# Substitutions in a minibinder against a Rhodospirillales GAF domain-containing protein

The surface covered by the binder centered on a helical stretch of the target, a GAF domain-containing protein from Rhodospirillales. Proline, valine and leucine side chains lay there among serines, with acidic residues, arginines and aromatic rings around them.

Target sequence: MNANTHLSGRHSAPPPNPARAGASMDSIVVWLQDPARRLHGMIREIPGFAPLRHISLSVYDSETDMLWAFPCHCDDTAKPEITEIDMSDVPSLVLLADGEEPRIVADMAAFGDQGRYHTHGARNSDSRSCMTAPITLDGRFLGFVIFGAAIPNFFTPAAQDTLLTFTEAFGILIERAAQLSD

Starting design, a helical minibinder of 63 residues: MPYSIEDEKFGLEQDLKGKSEEEIEERIEKLIKRNGFKYLDKVFKGQPELEPIYLKVKKRLQQ

Modelled complex:
């Protein structure tokens, strides 16, 4: 019966069902790279948004209570450097996720090079201000998007309103990546 | 390492800025239930406005 065992006959197999378990997080991160980088590129084409040179995503895995954080700048073609963050180690992010309001750092120089709290990647960038927005879709926390601008005070109320709309788009991308990574 | 104690202190000050003491207490209680006291003792230490509120909530939850 199994003469042509496990490797034959795959040509017409239906696509796999989307995964919902944390075992597929690597696949989610890989899938997100291109669409997130393209979305960042679109944001930078908005008049006045060229200084927004840095973007990172953090994808939340509710089964492990971990964030999987990675840069996804539009200029970056390298394989992403993934950082795993335990939510128990970052109470400030726990509060941010629960409150659903973005965190604004108006001037990162105000507390030196050591005071960048949103990701370790910000220390390797020219960001002078940042906005960390929780990604929530249908009342469910999915992670964070972190925007970094090369000038201080970039995140005016108008800029925040624009970027929060894109935060919802990142949420849709995360959900799609999870479906496809099954 | 993604975050330091100083990063967490700064973040909590930004996130709780301008909130009522009642709202701050509710959020601190949630943190304690999730993160425990040991790390949060360090995070809130030396924060002029937040440390007293943290200690009040901590004392309440220990009794």
């Amino acid at each position: 019966m199994n003469a042509n065992t496990h490797l034959s006959g795959r040509h017409s197999a239906p696509p796999p069902n989307p995964a919902r378990a944390g075992a597929s997080m690597d696949s989610i991160v890989v899938w997100l790279q291109d669409p997130a980088r393209r979305l960042h590129g679109m944001i930078r084409e908005i008049p006045g948004f060229a200084p927004l040179r840095h973007i990172s995503l953090s994808v939340y895995d509710s089964e492990t209570d971990m964030l999987w954080a990675f840069p996804c700048h539009c200029d970056d073609t390298a394989k992403p450097e993934i950082t795993e963050i335990d939510m128990s180690d970052v109470p400030s992010l726990v509060l941010l996720a629960d409150g659903e309001e973005p965190r604004i750092v108006a001037d990162m120089a105000a507390f030196g090079d050591q005071g960048r709290y949103h990701t370790h990647g910000a220390r390797n960038s020219d960001s002078r201000s940042c906005m960390t927005a929780p990604i929530t879709l249908d009342g469910r926390f999915l992670g964070f998007v972190i925007f970094g601008a090369a000038i201080p005070n970039f995140f005016t109320p108008a800029a925040q309103d624009t970027l929060l709309t894109f935060t919802e788009a990142f949420g849709i991308l995360i959900e799609r990546a999870a479906q496809l990574s099954d | 390492m993604p975050y330091s104690i100083e990063d967490e202190k700064f973040g909590l000050e930004q996130d709780l800025k301008g909130k009522s003491e009642e709202e701050i207490e509710e959020r601190i209680e949630k943190l304690i239930k999730r993160n425990g006291f040991k790390y949060l003792d360090k995070v809130f230490k030396g924060q002029p406005e937040l440390e007293p509120i943290y200690l009040k909530v901590k004392k309440r939850l220990q009794q």

All structures and changes in binding described here were predicted by calculation, and none was checked by measurement. Each mutant was made from the running best, initially the starting design, and compared with it. Substitutions always refer to the binder.

## R34A

R34, in binder helix 2, formed a salt bridge with target D65, hydrogen-bonded to target Y60 and lay against target V94. Its replacement by alanine was disfavored by the calculation. The mutant could not be placed reliably on the target, probably because a methyl group supplied neither the charge nor the reach of arginine.

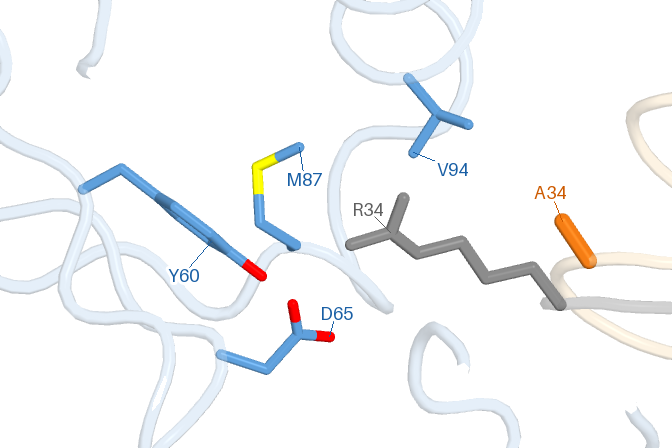
R34A near target Y60, D65 and V94, with the old side chain in gray, the new one in orange and target residues in blue. These views use one predicted model apiece and draw its polar contacts as dashes; the text counts only contacts that most of the models share.

## P2L

P2, in the binder's opening loop, rested on target T83. The calculation was essentially indifferent to leucine there, and the substitution was not kept. L2 found no lasting partner, while binder Q14 gained contact with target R103 and binder N35 with target P91. The proline contact therefore seemed dispensable.

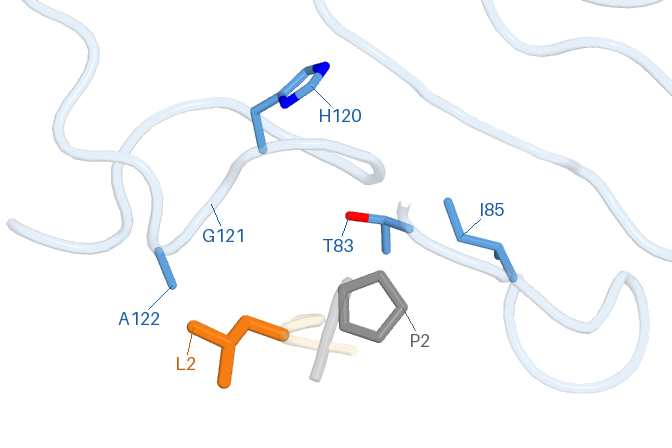
P2L with target T83, I85 and H120.

## D7I+F10E

In binder helix 1, D7 touched target Y117 and paired with target R123, while F10 lay against target V105 and F111. Changing them to isoleucine and glutamate was disfavored, and no dependable binding arrangement emerged. Removing a salt bridge or putting a charge on a nonpolar patch could each have been responsible.

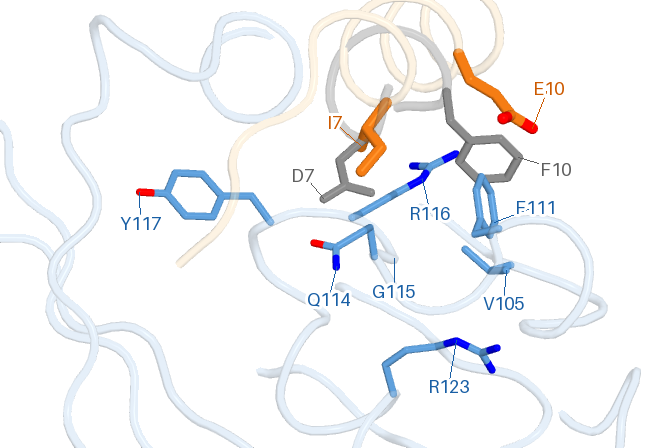
D7I+F10E with target V105, F111, Y117 and R123.

## K30Y

K30, in binder helix 2, lay against target D98 and formed a salt bridge with it. The calculation favored tyrosine, and this mutant became the running best. Y30 contacted both V94 and D98 of the target, and binder Q14 gained a hydrogen bond to the backbone of target I104. Covering nonpolar surface with a ring apparently outweighed the lost charge pair.

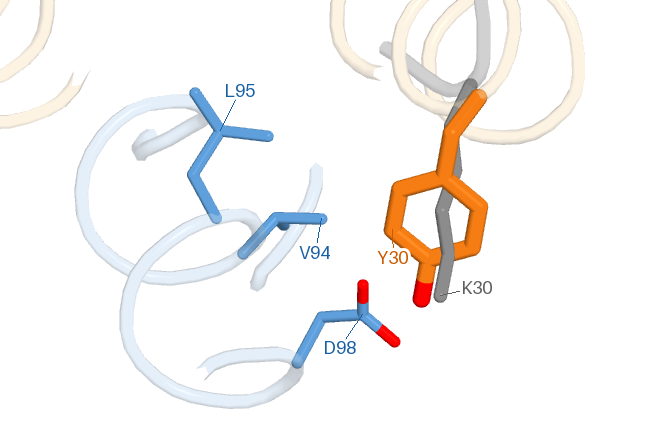
K30Y beside target V94, L95 and D98.

## L12N

Binder L12, in helix 1, sat against target S92 and L95. Asparagine in its place was disfavored. N12 only grazed target L95, and binder Y39 lost contact with target D89. A polar amide probably suited the neighboring leucine poorly, and new salt bridges elsewhere, to target R116 and D98, did not compensate.

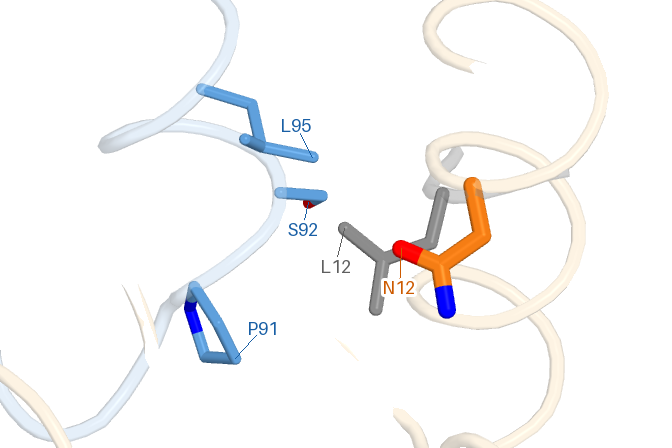
L12N with target P91, S92 and L95.

## Y30V

The tyrosine at binder position 30, which spanned target V94 and D98, was changed to valine. The calculation disfavored this, so Y30 stayed. V30 scarcely reached target D98, and the hydrogen bond from binder Q14 to target I104 disappeared. Hydrophobic character alone seemed insufficient without the length to cross the gap.

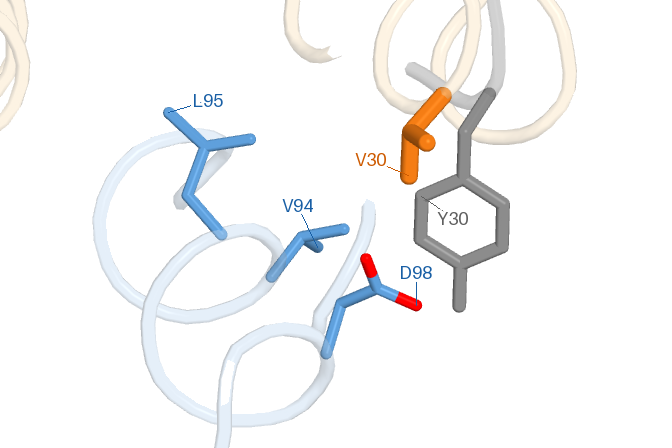
Y30V beside target V94, L95 and D98.

## N35F

In the running best, N35 of binder helix 2 hydrogen-bonded to the target backbone at M87 and S88. Phenylalanine was strongly favored by the calculation and was carried forward with Y30.

The ring settled against target S88, P91 and V94, which suggested that this partly nonpolar patch rewarded broad packing more than hydrogen bonds. Other contacts also changed: binder D7 bonded to the backbone of target Y117 and binder K19 paired with target E101, while binder R34 lost its bond to target Y60.

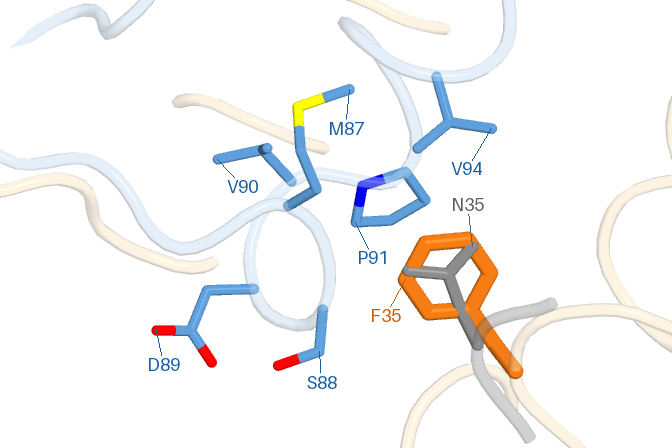
N35F among target M87, S88, P91 and V94.

## K19Q+L40P

K19, in a binder loop, formed a salt bridge with target E101, and L40, in binder helix 3, touched target P91. Introducing glutamine and proline, respectively, was strongly disfavored. The calculation found no trustworthy placement for this mutant. Proline may have disrupted the helix, since it lacks a backbone amide hydrogen, but its effect could not be separated from that of the lost charge.

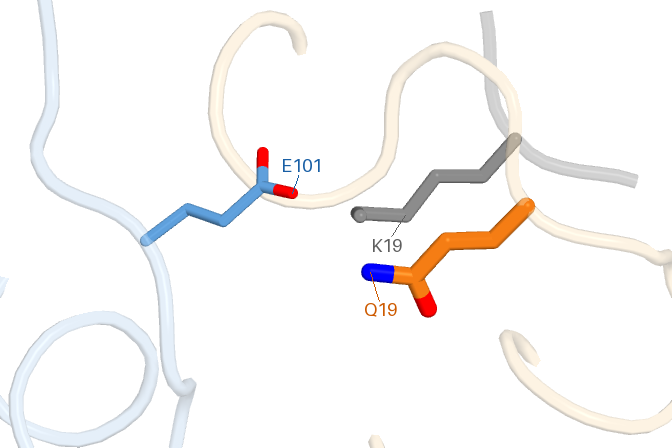
K19Q with target E101.

## F10I

F10, in binder helix 1, leaned on target F111 at this stage. The calculation disfavored its replacement by isoleucine. I10 still touched the same residue, so the contacts did not explain the result, although a flat ring may have matched its aromatic neighbor better than a branched chain did.

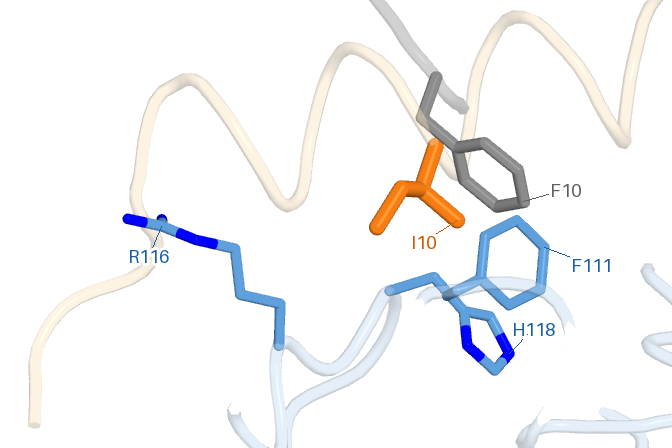
F10I near target F111, R116 and H118.

## L40A

Binder L40, resting on target P91, was shortened to alanine with no accompanying substitution. This mutant was strongly disfavored. A40 made no consistent contact, the binder shifted on the target, and binder L31 also lost its hold on target P91. The leucine probably helped seat the whole binder, a larger role than its modest contact suggested.

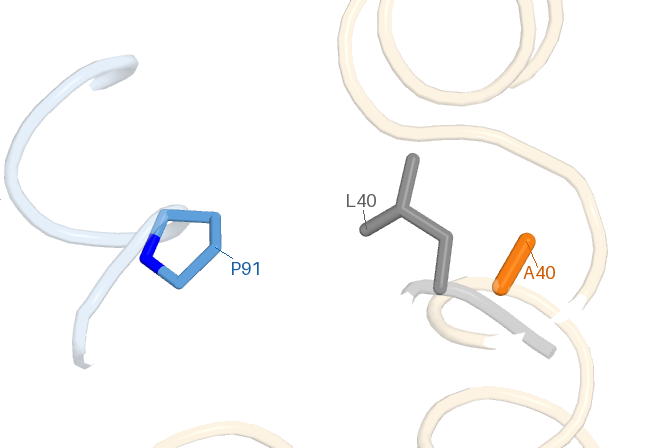
L40A with target P91.

## Y3V

Y3, in the binder's opening loop, touched target V90 and Y117. Valine was neither favored nor disfavored, and tyrosine was retained. V3 lay against target D89 and V90, while binder D15 gained packing against target R103. A smaller nonpolar side chain that still reached target V90 appeared to be an adequate substitute.

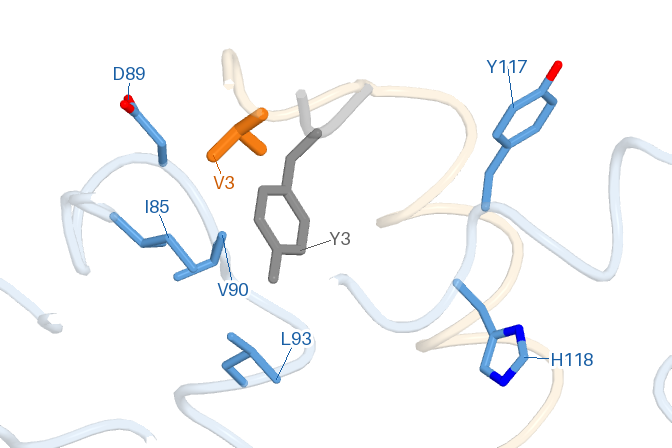
Y3V near target D89, V90 and Y117.

## E8K+L31Y

E8, in binder helix 1, fitted against target V90, P91 and S92, hydrogen-bonding to both the backbone and the side chain of that serine. L31, in binder helix 2, contacted target P91, V94 and L95. The calculation strongly disfavored the combination of lysine at 8 and tyrosine at 31.

No credible complex was obtained. Lysine could not accept hydrogen bonds as glutamate had, and tyrosine may have crowded the central patch, but neither substitution was tested alone.

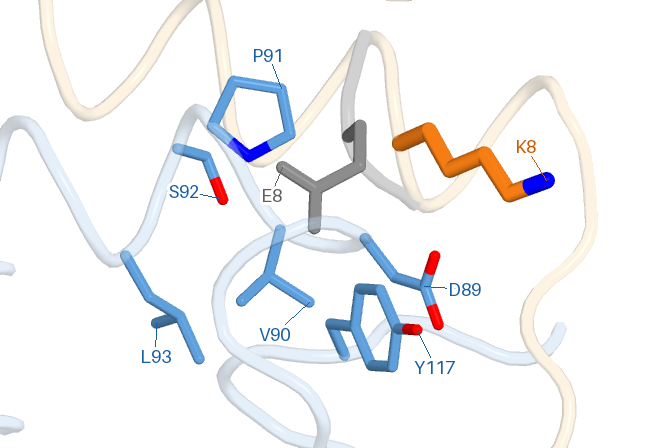
E8K, with the mutant laid onto the earlier design's pose, near target V90, P91 and S92.

## Y3F+D15T

Binder Y3 contacted target V90 and Y117, and D15, in binder helix 1, formed a salt bridge with target R103. Phenylalanine and threonine at these positions were together favored, and both entered the running best.

F3 nestled against target I85, V90 and H120. T15 touched target L95 and hydrogen-bonded to target R103, which also gained a bond to the backbone of binder G11. Better nonpolar packing with a preserved polar link was a plausible reason, though the credit belonged to the pair.

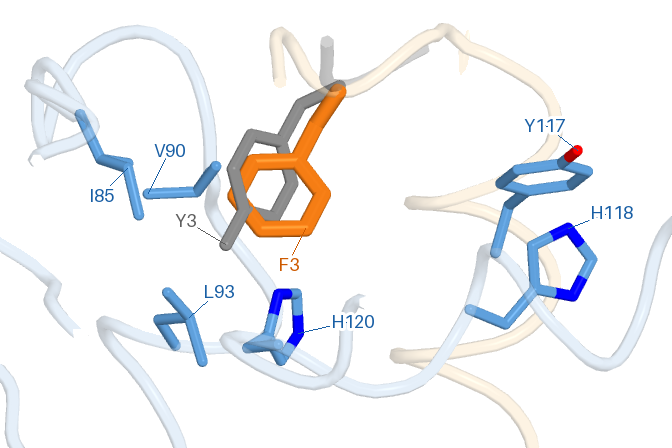
Y3F among target I85, V90, Y117 and H120.

## F35T

Binder F35, covering target S88, P91 and V94, was exchanged for threonine. The calculation disfavored the exchange. T35 merely brushed target S88, and the binder lost its salt bridge to target E101 and a hydrogen bond to the backbone of target D89. Like the earlier comparison with asparagine, this pointed to a preference for a large nonpolar side chain.

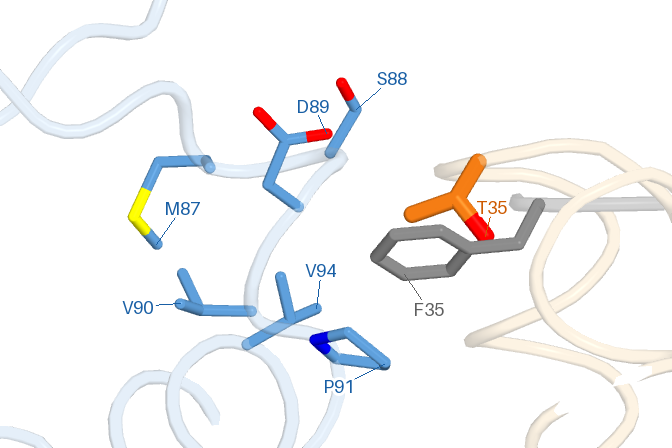
F35T with target S88, P91 and V94.

## F3D+E8L

Binder F3 lay against target I85, V90 and H120, while binder E8 touched target V90 through S92 and hydrogen-bonded to the serine. Aspartate at 3 with leucine at 8 was disfavored. D3 formed a salt bridge with target R123, and L8 retained only the contact with target V90. The new charge pair apparently could not offset the combined loss of ring packing and hydrogen bonds.

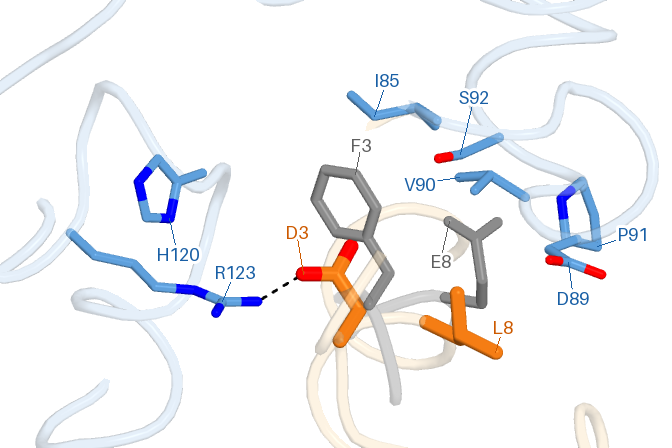
F3D+E8L near target I85, V90, S92, H120 and R123.

## P52E

P52, in binder helix 4, had no persistent contact with the target. Glutamate there was about neutral in the calculation and was not adopted. E52 likewise found no partner, as expected for a position away from the interface.

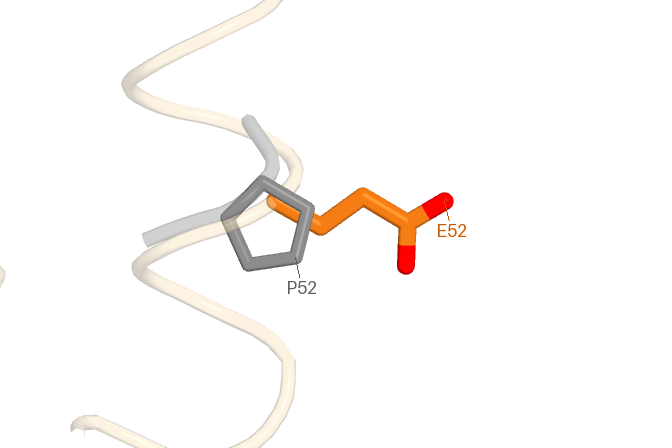
P52E, with no target residue close enough to be drawn.

## L12R+T15Y

In binder helix 1, L12 touched target S92, while T15 contacted target L95 and hydrogen-bonded to target R103. With arginine at 12 and tyrosine at 15, the calculation showed no clear preference, and the running best stood.

The binder shifted, leaving R12 in faint contact with target S92 and Y15 against target L95 and L96. Binder R27 gained hydrogen bonds to the backbone of those leucines, while binder L16 and Y30 lost packing contacts. The gains and losses may have roughly canceled.

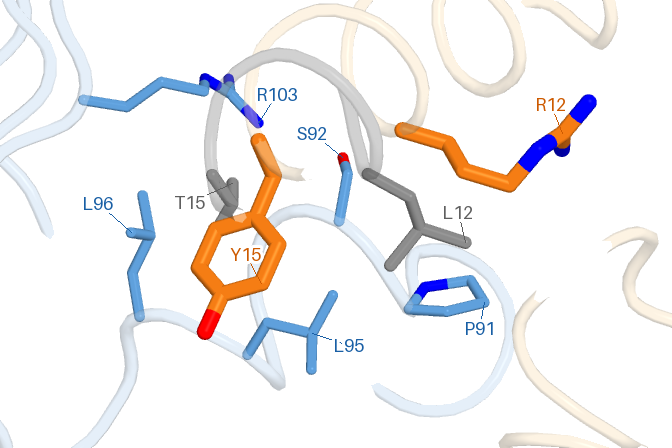
L12R+T15Y with target S92, L95, L96 and R103.

## The overall best design

The overall best carried Y3F+D15T+K30Y+N35F. The calculation strongly favored it over the starting design and modelled its interface with confidence.

Final sequence: MPFSIEDEKFGLEQTLKGKSEEEIEERIEYLIKRFGFKYLDKVFKGQPELEPIYLKVKKRLQQ

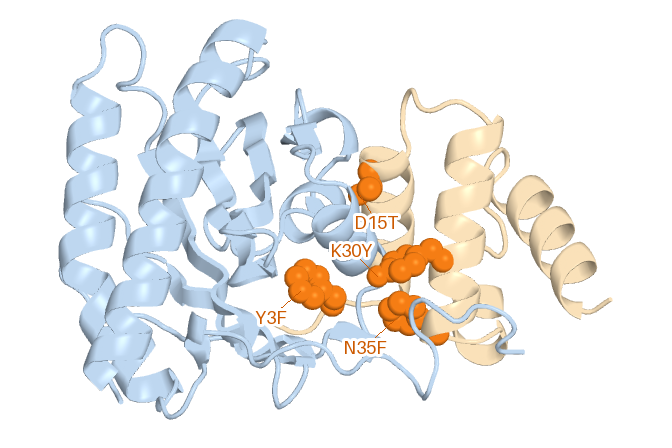
The final complex, with the target in pale blue, the binder in pale orange and the side chains that differ from the start as orange spheres.

## What this target wanted from a binder

The predictions favored nonpolar coverage of target P91, V94 and L95, supplied in part by binder Y30, L31, F35 and L40. The clearest evidence supported aromatic rings at binder positions 30 and 35 and leucine at 40. In binder helix 1, phenylalanine was preferred to isoleucine at 10, and leucine to asparagine at 12. Position 3 tolerated valine, while phenylalanine there was favored together with threonine at 15.

The predictions also favored keeping certain polar contacts: binder R34 opposite target D65 and, on the evidence of double mutants only, binder E8 at target S92. Other salt bridges, at binder positions 15 and 30, were replaceable. The changes to avoid were small side chains at binder positions 30, 34, 35 and 40. Less certainly, because each came with another substitution, the predictions argued against acidic residues at 3 or 10, tyrosine at 31 and proline at 40.